# Designing a nanobody against a fungal zinc-binding domain protein

A phenylalanine sits where a loop of the target runs into a helix, an aromatic ring flanked in the sequence by polar and charged residues. It belongs to a reverse transcriptase zinc-binding domain-containing protein from Sordariomycetes fungi.

Target sequence: MDLSKRHSAILVQLRTEKIGLRDFLFKRKVPDITDPKCSCGERRQTVLHVLFQCRQFKDLRNQELGRIPGRGNLRAVLNKRKTAIKAIRFIEQTQILGQFRIER

Starting nanobody (VHH): QVQLVESGGALVQPGGSLRLSCAASGFTVSSYYMRWYRQAPGKEREWVAGMFGRTGVISYEDSVKGRFTISRDDARNTVYLQMNSLKPEDTAVYYCNVNIYGEYWGQGTQVTVSS

The two are predicted to dock like this:
Amino acid sequence: MDLSKRHSAILVQLRTEKIGLRDFLFKRKVPDITDPKCSCGERRQTVLHVLFQCRQFKDLRNQELGRIPGRGNLRAVLNKRKTAIKAIRFIEQTQILGQFRIER
Amino acid sequence: QVQLVESGGALVQPGGSLRLSCAASGFTVSSYYMRWYRQAPGKEREWVAGMFGRTGVISYEDSVKGRFTISRDDARNTVYLQMNSLKPEDTAVYYCNVNIYGEYWGQGTQVTVSS
Repeated sequence: MDLSKRHSAILVQLRTEKIGLRDFLFKRKVPDITDPKCSCGERRQTVLHVLFQCRQFKDLRNQELGRIPGRGNLRAVLNKRKTAIKAIRFIEQTQILGQFRIER
Repeated sequence: QVQLVESGGALVQPGGSLRLSCAASGFTVSSYYMRWYRQAPGKEREWVAGMFGRTGVISYEDSVKGRFTISRDDARNTVYLQMNSLKPEDTAVYYCNVNIYGEYWGQGTQVTVSS
């Protein structure tokens, strides 16, 4: 899969779930992260939640992911070039991760 | 440093309107996902609306869709929430929010809808 350096890094983070979401940050005991809850009200802000479930991103998700094969299944989406690229672009546009490197 | 200051909250009768402002400093609002949240007494903070800086995509929580409008003024580095057809259940402290290496919140502005 030929991806930019930045997109490849995002893909690795999504696949490993070692990513700047509250579920992971809470497990890493990052200061000021006192629970894994998503601000949408869901118990855990996980990769699965952000990509396919979080209502805050519903309109962006429909625009960027649409009716991709395997929607709702992390492995199916992240292991195919076309759907993985869409997931990466979606995650970038949420800026949930890009905030850690915004000025770069 | 990142700062957010909400203003415009007031006491208003049902059916009324208010415009909330979120003045931002330390970053450019047009570059980030800016969100409004609210917290009613005894309840958890809930998402209300968001505006994605890069795409311009706007999203609303279902209960406010059609009544609330999020917008921004890039020259003033300020995000707005126009709230129309206000109902008693809209009573809450309203917060704006951005995530820049962690979440940042303003102090909140109180909206009370009461007859």

All structures here are computational predictions, and each outcome is calculated from the modelled interface rather than measured. Residues are numbered sequentially along each chain, not by an antibody scheme. Each mutant is built on the current lead and compared with it. The first lead is the starting nanobody, which has no reliable pose on the target.

Mutant 1. Y32W in the binder's CDR1 loop and T55N in CDR2 replace residues with no assignable contacts. The mutant ranks about the same and is set aside. It still lacks a dependable pose, so it reveals little about either position.

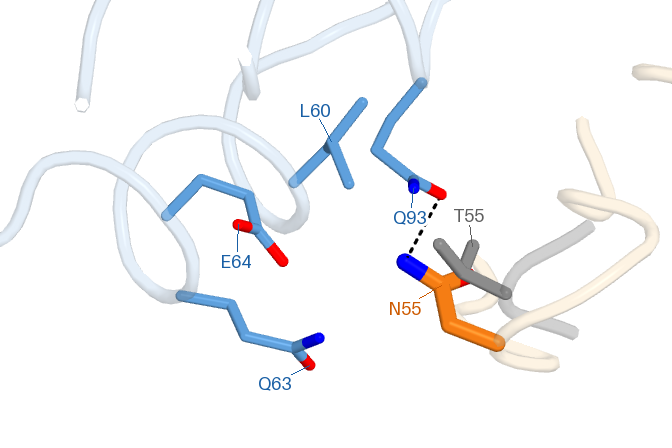
T55N is shown near target Leu60, Gln63, Glu64 and Gln93, with the old side chain gray, the new one orange and target residues blue. Dashes in these pictures mark polar contacts in a single prediction; only those that persist from model to model count as bonds in the text.

Mutant 2. I100F puts an aromatic ring in CDR3, replacing an isoleucine with no defined partner. It ranks better and becomes the current lead. A pose now emerges, although binder Phe100 only grazes target Gly98. So light a contact hardly explains the gain, and the ring may act through the loop's shape.

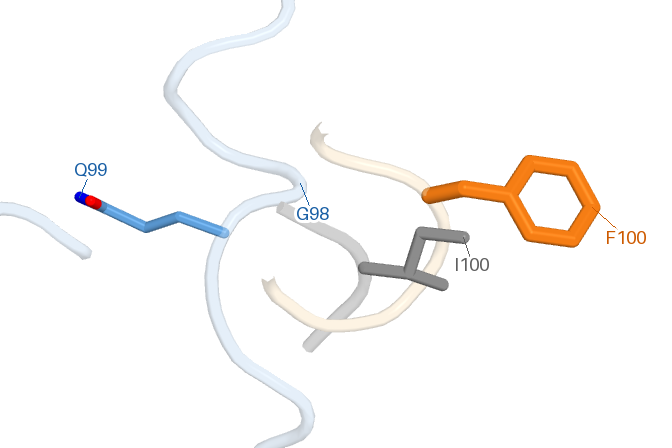
I100F is shown with target Gly98 and Gln99.

Mutant 3. S31Y and Y32N in CDR1 accompany S59H in CDR2. In the lead, Ser31 makes a backbone hydrogen bond to target Gln95, Tyr32 rests against the same glutamine, and Ser59 hydrogen-bonds to target Asp59. The combination ranks far worse. No reliable pose remains, plausibly because contacts are disturbed in two loops at once.

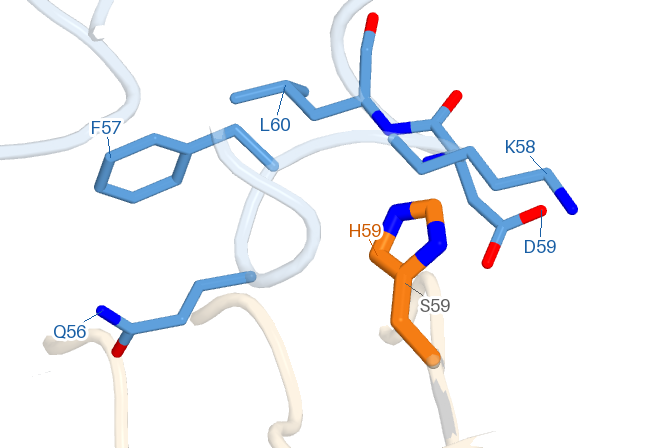
S59H, laid onto the earlier pose, is shown with target Gln56 through Leu60.

Mutant 4. I58L in CDR2 is paired with the CDR3 reversion F100I. The old side chains brush target Asp59 and Gly98, respectively. This pair ranks worse. The pose becomes uncertain again, which undoing mutant 2 could explain without any effect from the leucine.

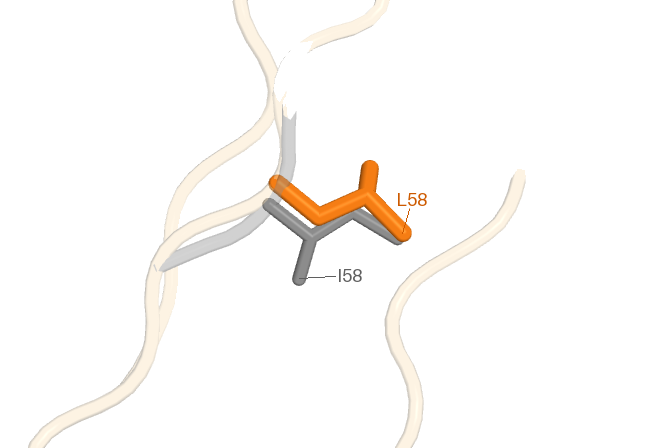
I58L is shown with no target residue close enough to draw.

Mutant 5. G102L and Y104W both enlarge CDR3 residues. Binder Gly102 shares a backbone hydrogen bond with target Gly98, while Tyr104 has no steady partner. The result ranks far worse. The nanobody cannot be placed with confidence, perhaps because this version of the loop accommodates the added bulk poorly.

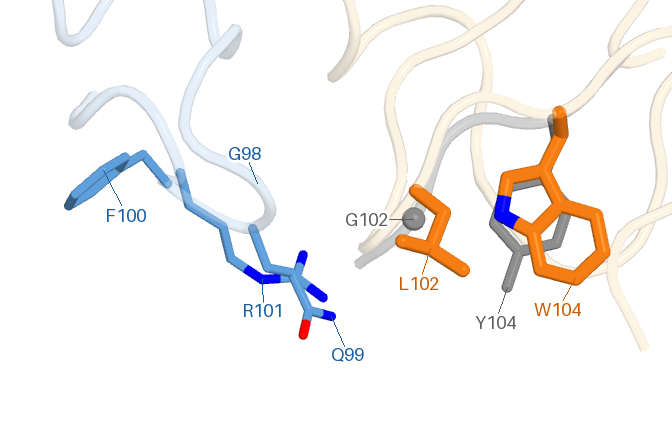
G102L and Y104W are shown with target Gly98 through Arg101.

Mutant 6. Y32F removes the hydroxyl from the CDR1 ring lying against target Gln95, and F100I removes the CDR3 ring near target Gly98. Against the current lead, it ranks worse. The pose is lost, as in mutant 4, so the shared reversion is the likelier cause.

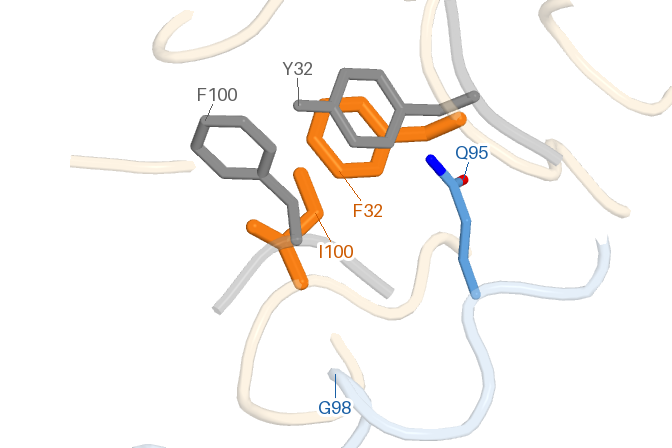
Y32F and F100I are shown with target Gln95 and Gly98.

Mutant 7. T55I changes a CDR2 threonine that skims target Leu60, Gln63, Glu64 and Gln93. Y101R changes a CDR3 tyrosine whose backbone bonds to that of target Gly98. Together they rank far worse. With no trustworthy pose, contacts cannot explain the drop or assign it to either mutation.

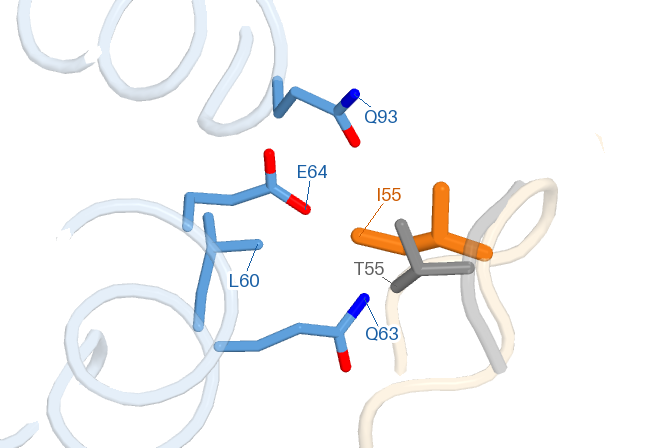
T55I is shown with target Leu60, Gln63, Glu64 and Gln93.

Mutant 8. F100R places a positive charge where the CDR3 ring lightly meets target Gly98. The ranking is essentially unchanged, and the lead keeps Phe100. Arginine makes the same faint contact, while binder Asn99 and Glu103 lose their packing with target Gly98 and Gln99, respectively. In this pose, a long side chain with a flat end may suffice.

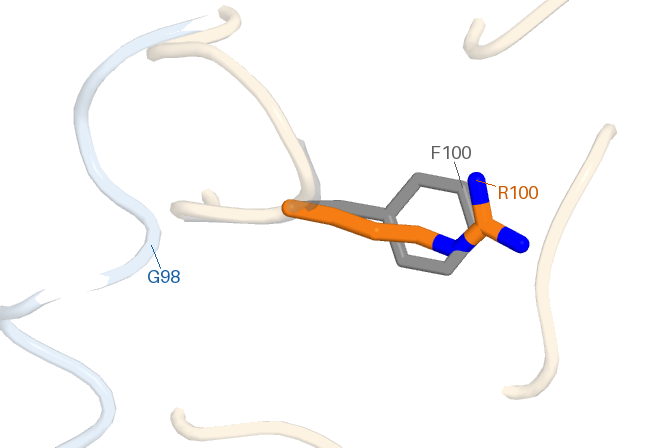
F100R is shown with target Gly98.

Mutant 9. V57Y enlarges a CDR2 valine seated against Asp59 and Leu60 of a target helix. This single mutation ranks far worse. No dependable pose survives, suggesting that the space beside the helix suits a compact side chain and cannot take a phenol ring.

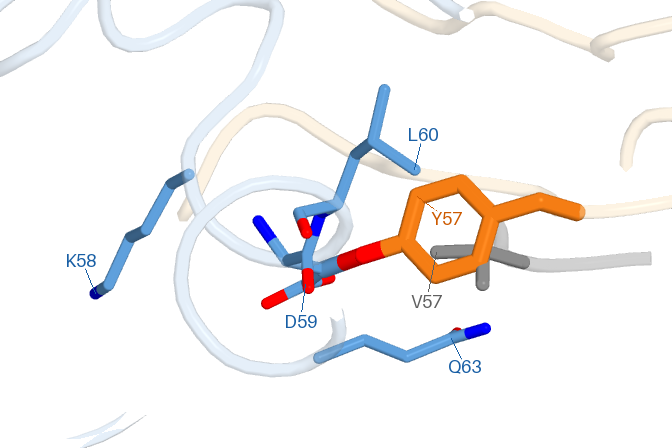
V57Y is shown with target Lys58, Asp59, Leu60 and Gln63.

Mutant 10. S59R replaces the CDR2 serine bonded to target Asp59, while F100L and G102L alter CDR3 residues that meet target Gly98. The mutant ranks far worse. Its placement is unresolved. Arginine could complement the aspartate's charge but may be too large here, though the three effects cannot be separated.

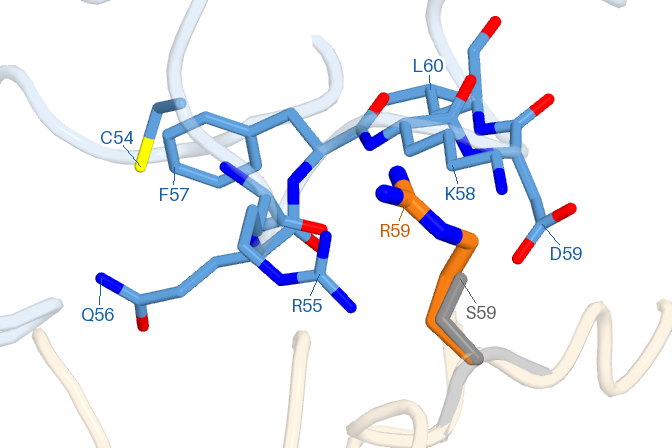
S59R, laid onto the earlier pose, is shown with target Cys54 through Leu60.

Mutant 11. R35P, T55I and Y104W change one residue in each CDR. Binder Arg35 hydrogen-bonds to target Gln56, Thr55 sits loosely by target Leu60, and Tyr104 has no steady contact. This mutant ranks far better, and all three mutations enter the current lead. Ile55 now presses against target Leu60, while Trp104 remains without a partner. Pro35 only grazes target Gln56, but binder Tyr33 packs against that glutamine and moves its hydrogen bond from the backbone to the side chain. Both the hydrophobic pairing and this rearrangement may help, although no mutation is isolated.

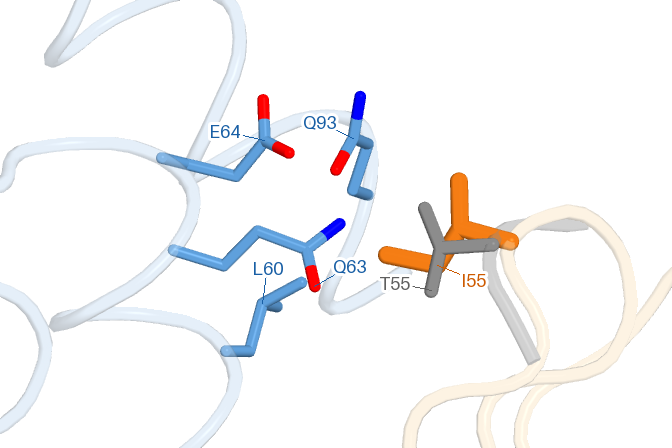
T55I is shown beside target Leu60, Gln63, Glu64 and Gln93.

Mutant 12. Y32D, F52A and N99H again span the three CDRs. Binder Tyr32 leans on target Gln95, and Phe52 covers target Phe57 and Leu60. Binder Asn99 bonds to the target's Gln95 backbone and lies against its Gly98 and Gln99. The trio ranks far worse. The pose dissolves, possibly because removing two rings strips away too much packing surface.

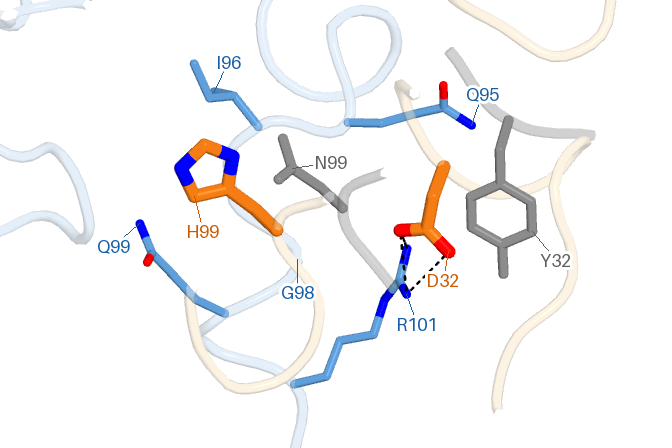
N99H and Y32D are shown with target Gln95, Ile96, Gly98, Gln99 and Arg101.

Mutant 13. Y101R and G102L change neighbors in CDR3. The tyrosine brushes target Gly98 and Arg101, and the glycine bonds to the Gly98 backbone. The pair ranks better and is carried forward. The pose shifts: binder Arg101 meets target Ile102, and binder Leu102 settles against target Arg22, Lys37 and Ser39. Binder Val2, Phe27 and Tyr32 also gather around target Ile102, while CDR1 gives up some contacts with target Gln95 and Phe57. Covering the hydrophobic isoleucine probably repays those losses. Both mutations appear earlier in mutants that rank far worse, so their value seems to depend on the surrounding sequence.

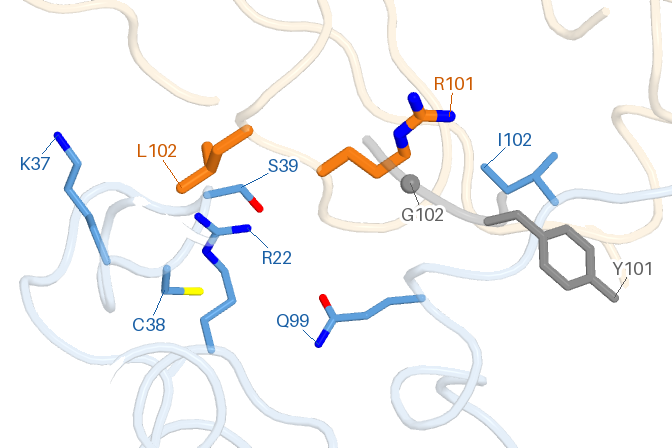
G102L and Y101R are shown with target Arg22, Lys37, Ser39 and Ile102, the old binder laid onto the new pose.

Mutant 14. N99Y replaces the CDR3 asparagine that now lies against target Gln99 and bonds to its backbone. It ranks far worse. The tyrosine contacts target Ile96 and Gln99 without that bond, and the pose moves, taking binder Val2 and Phe27 off target Ile102. Despite new contacts elsewhere, a small polar residue apparently positions the loop better.

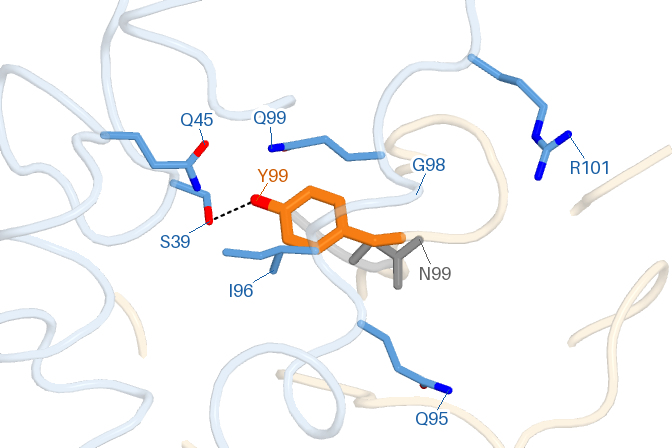
N99Y is shown with target residues including Gln95, Ile96 and Gln99.

Mutant 15. F100L shrinks the CDR3 residue now nestled among target Gln56, Phe57, Ile96 and Gln99. The leucine version ranks far worse. It only skims target Gly98, Gln99, Arg101 and Ile102, and CDR1 loses packing with target Ile102 and Gln56. The broad ring likely fills a space that leucine cannot.

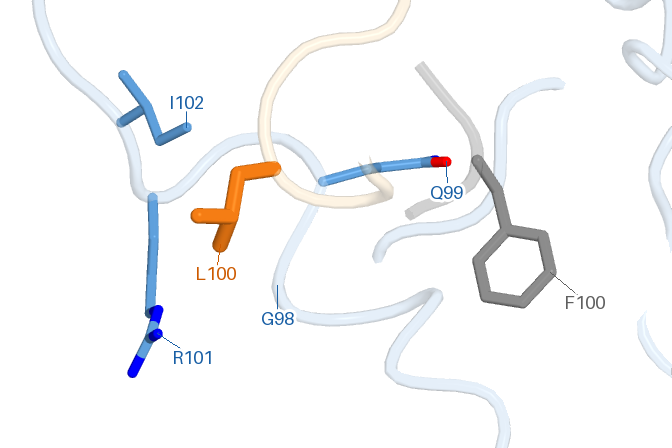
F100L is shown with target Gly98, Gln99, Arg101 and Ile102, the old binder laid onto the new pose.

Mutant 16. G26A alters a CDR1 glycine just reaching target Arg104, and L102Y replaces the CDR3 leucine resting on target Arg22, Lys37 and Ser39. These mutations rank far worse. Neither new residue holds a steady contact, and binder Asn99 loses its bond to target Gln99. Tyrosine may fit poorly, or alanine may restrict the CDR1 backbone.

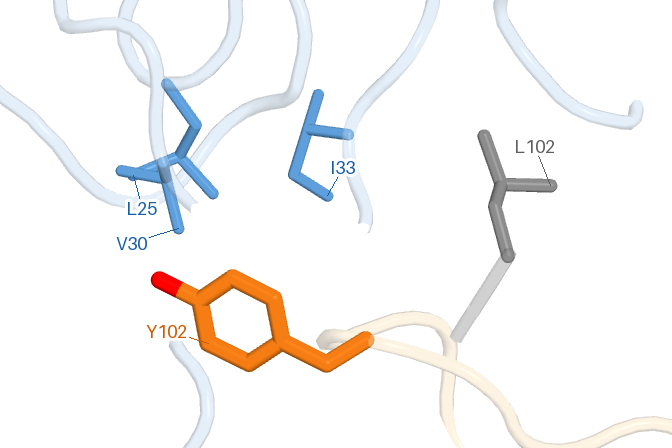
L102Y is shown with target Leu25, Val30 and Ile33, the old binder laid onto the new pose.

Mutant 17. Y32T in CDR1 joins F52A and I55S in CDR2. The tyrosine contacts target Ile102 and the Glu103 backbone, the phenylalanine covers target Phe57, Leu60 and Thr94, and the isoleucine meets target Leu60 and Gln93. The mutant ranks worse. All three smaller residues now touch target Gln95, Thr32 only faintly, and Ser55 bonds to the target's Gln93 backbone. New polar contacts, including a salt bridge from binder Lys65 to target Asp59, seem not to make up for the lost hydrophobic packing.

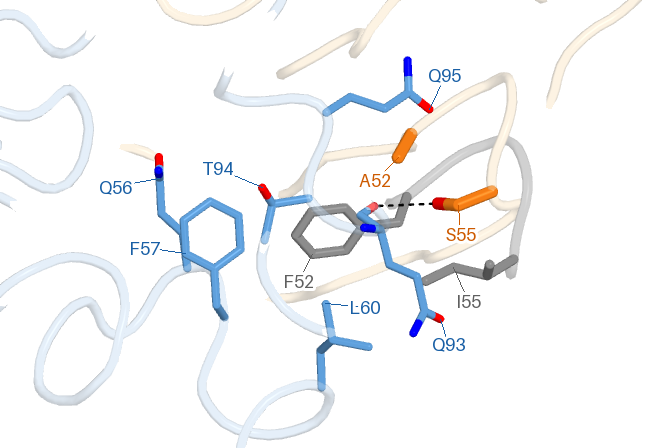
F52A and I55S are shown with target Gln56, Phe57, Leu60 and Gln93 through Gln95.

The best design overall is mutant 13, which carries R35P, T55I, I100F, Y101R, G102L and Y104W. It ranks far better than the start, and its interface is predicted with confidence.

Final sequence: QVQLVESGGALVQPGGSLRLSCAASGFTVSSYYMPWYRQAPGKEREWVAGMFGRIGVISYEDSVKGRFTISRDDARNTVYLQMNSLKPEDTAVYYCNVNFRLEWWGQGTQVTVSS

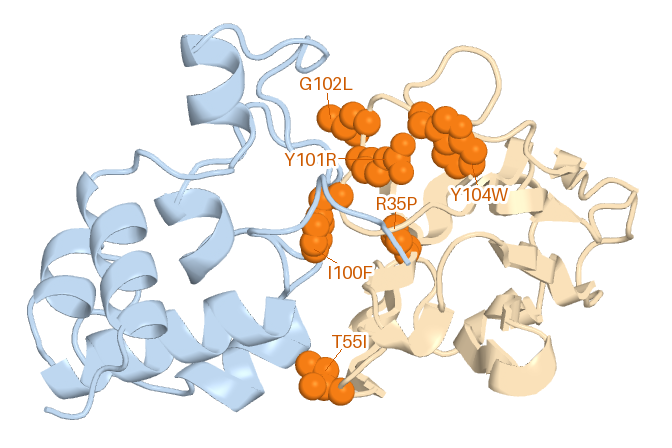
The final complex is shown with the target pale blue, the binder pale orange and side chains that differ from the start as orange spheres.

The predictions favor a binder that covers the target's hydrophobic residues with closely fitting side chains. In CDR2, aromatic Phe52, aliphatic Ile55 and compact Val57 surround target Leu60. In CDR3, the ring of Phe100 reaches target Phe57 and Ile96. Binder Arg101 and Leu102 are favored as a pair, in a pose that brings Val2, Phe27 and Tyr32 onto target Ile102.

Polar contacts complete the modelled interface. Binder Tyr33, Ser59 and Asn99 hydrogen-bond to target Gln56, Asp59 and Gln99, respectively, while acidic binder residues, never varied here, pair with target Arg22, Lys37, Arg55 and Lys58. The predictions most clearly disfavor tyrosine at binder positions 57 and 99 and leucine at 100. Combined mutations also caution against enlarging Ser59, putting tyrosine at 102, or trading the side chains at 32, 52 and 55 for small ones.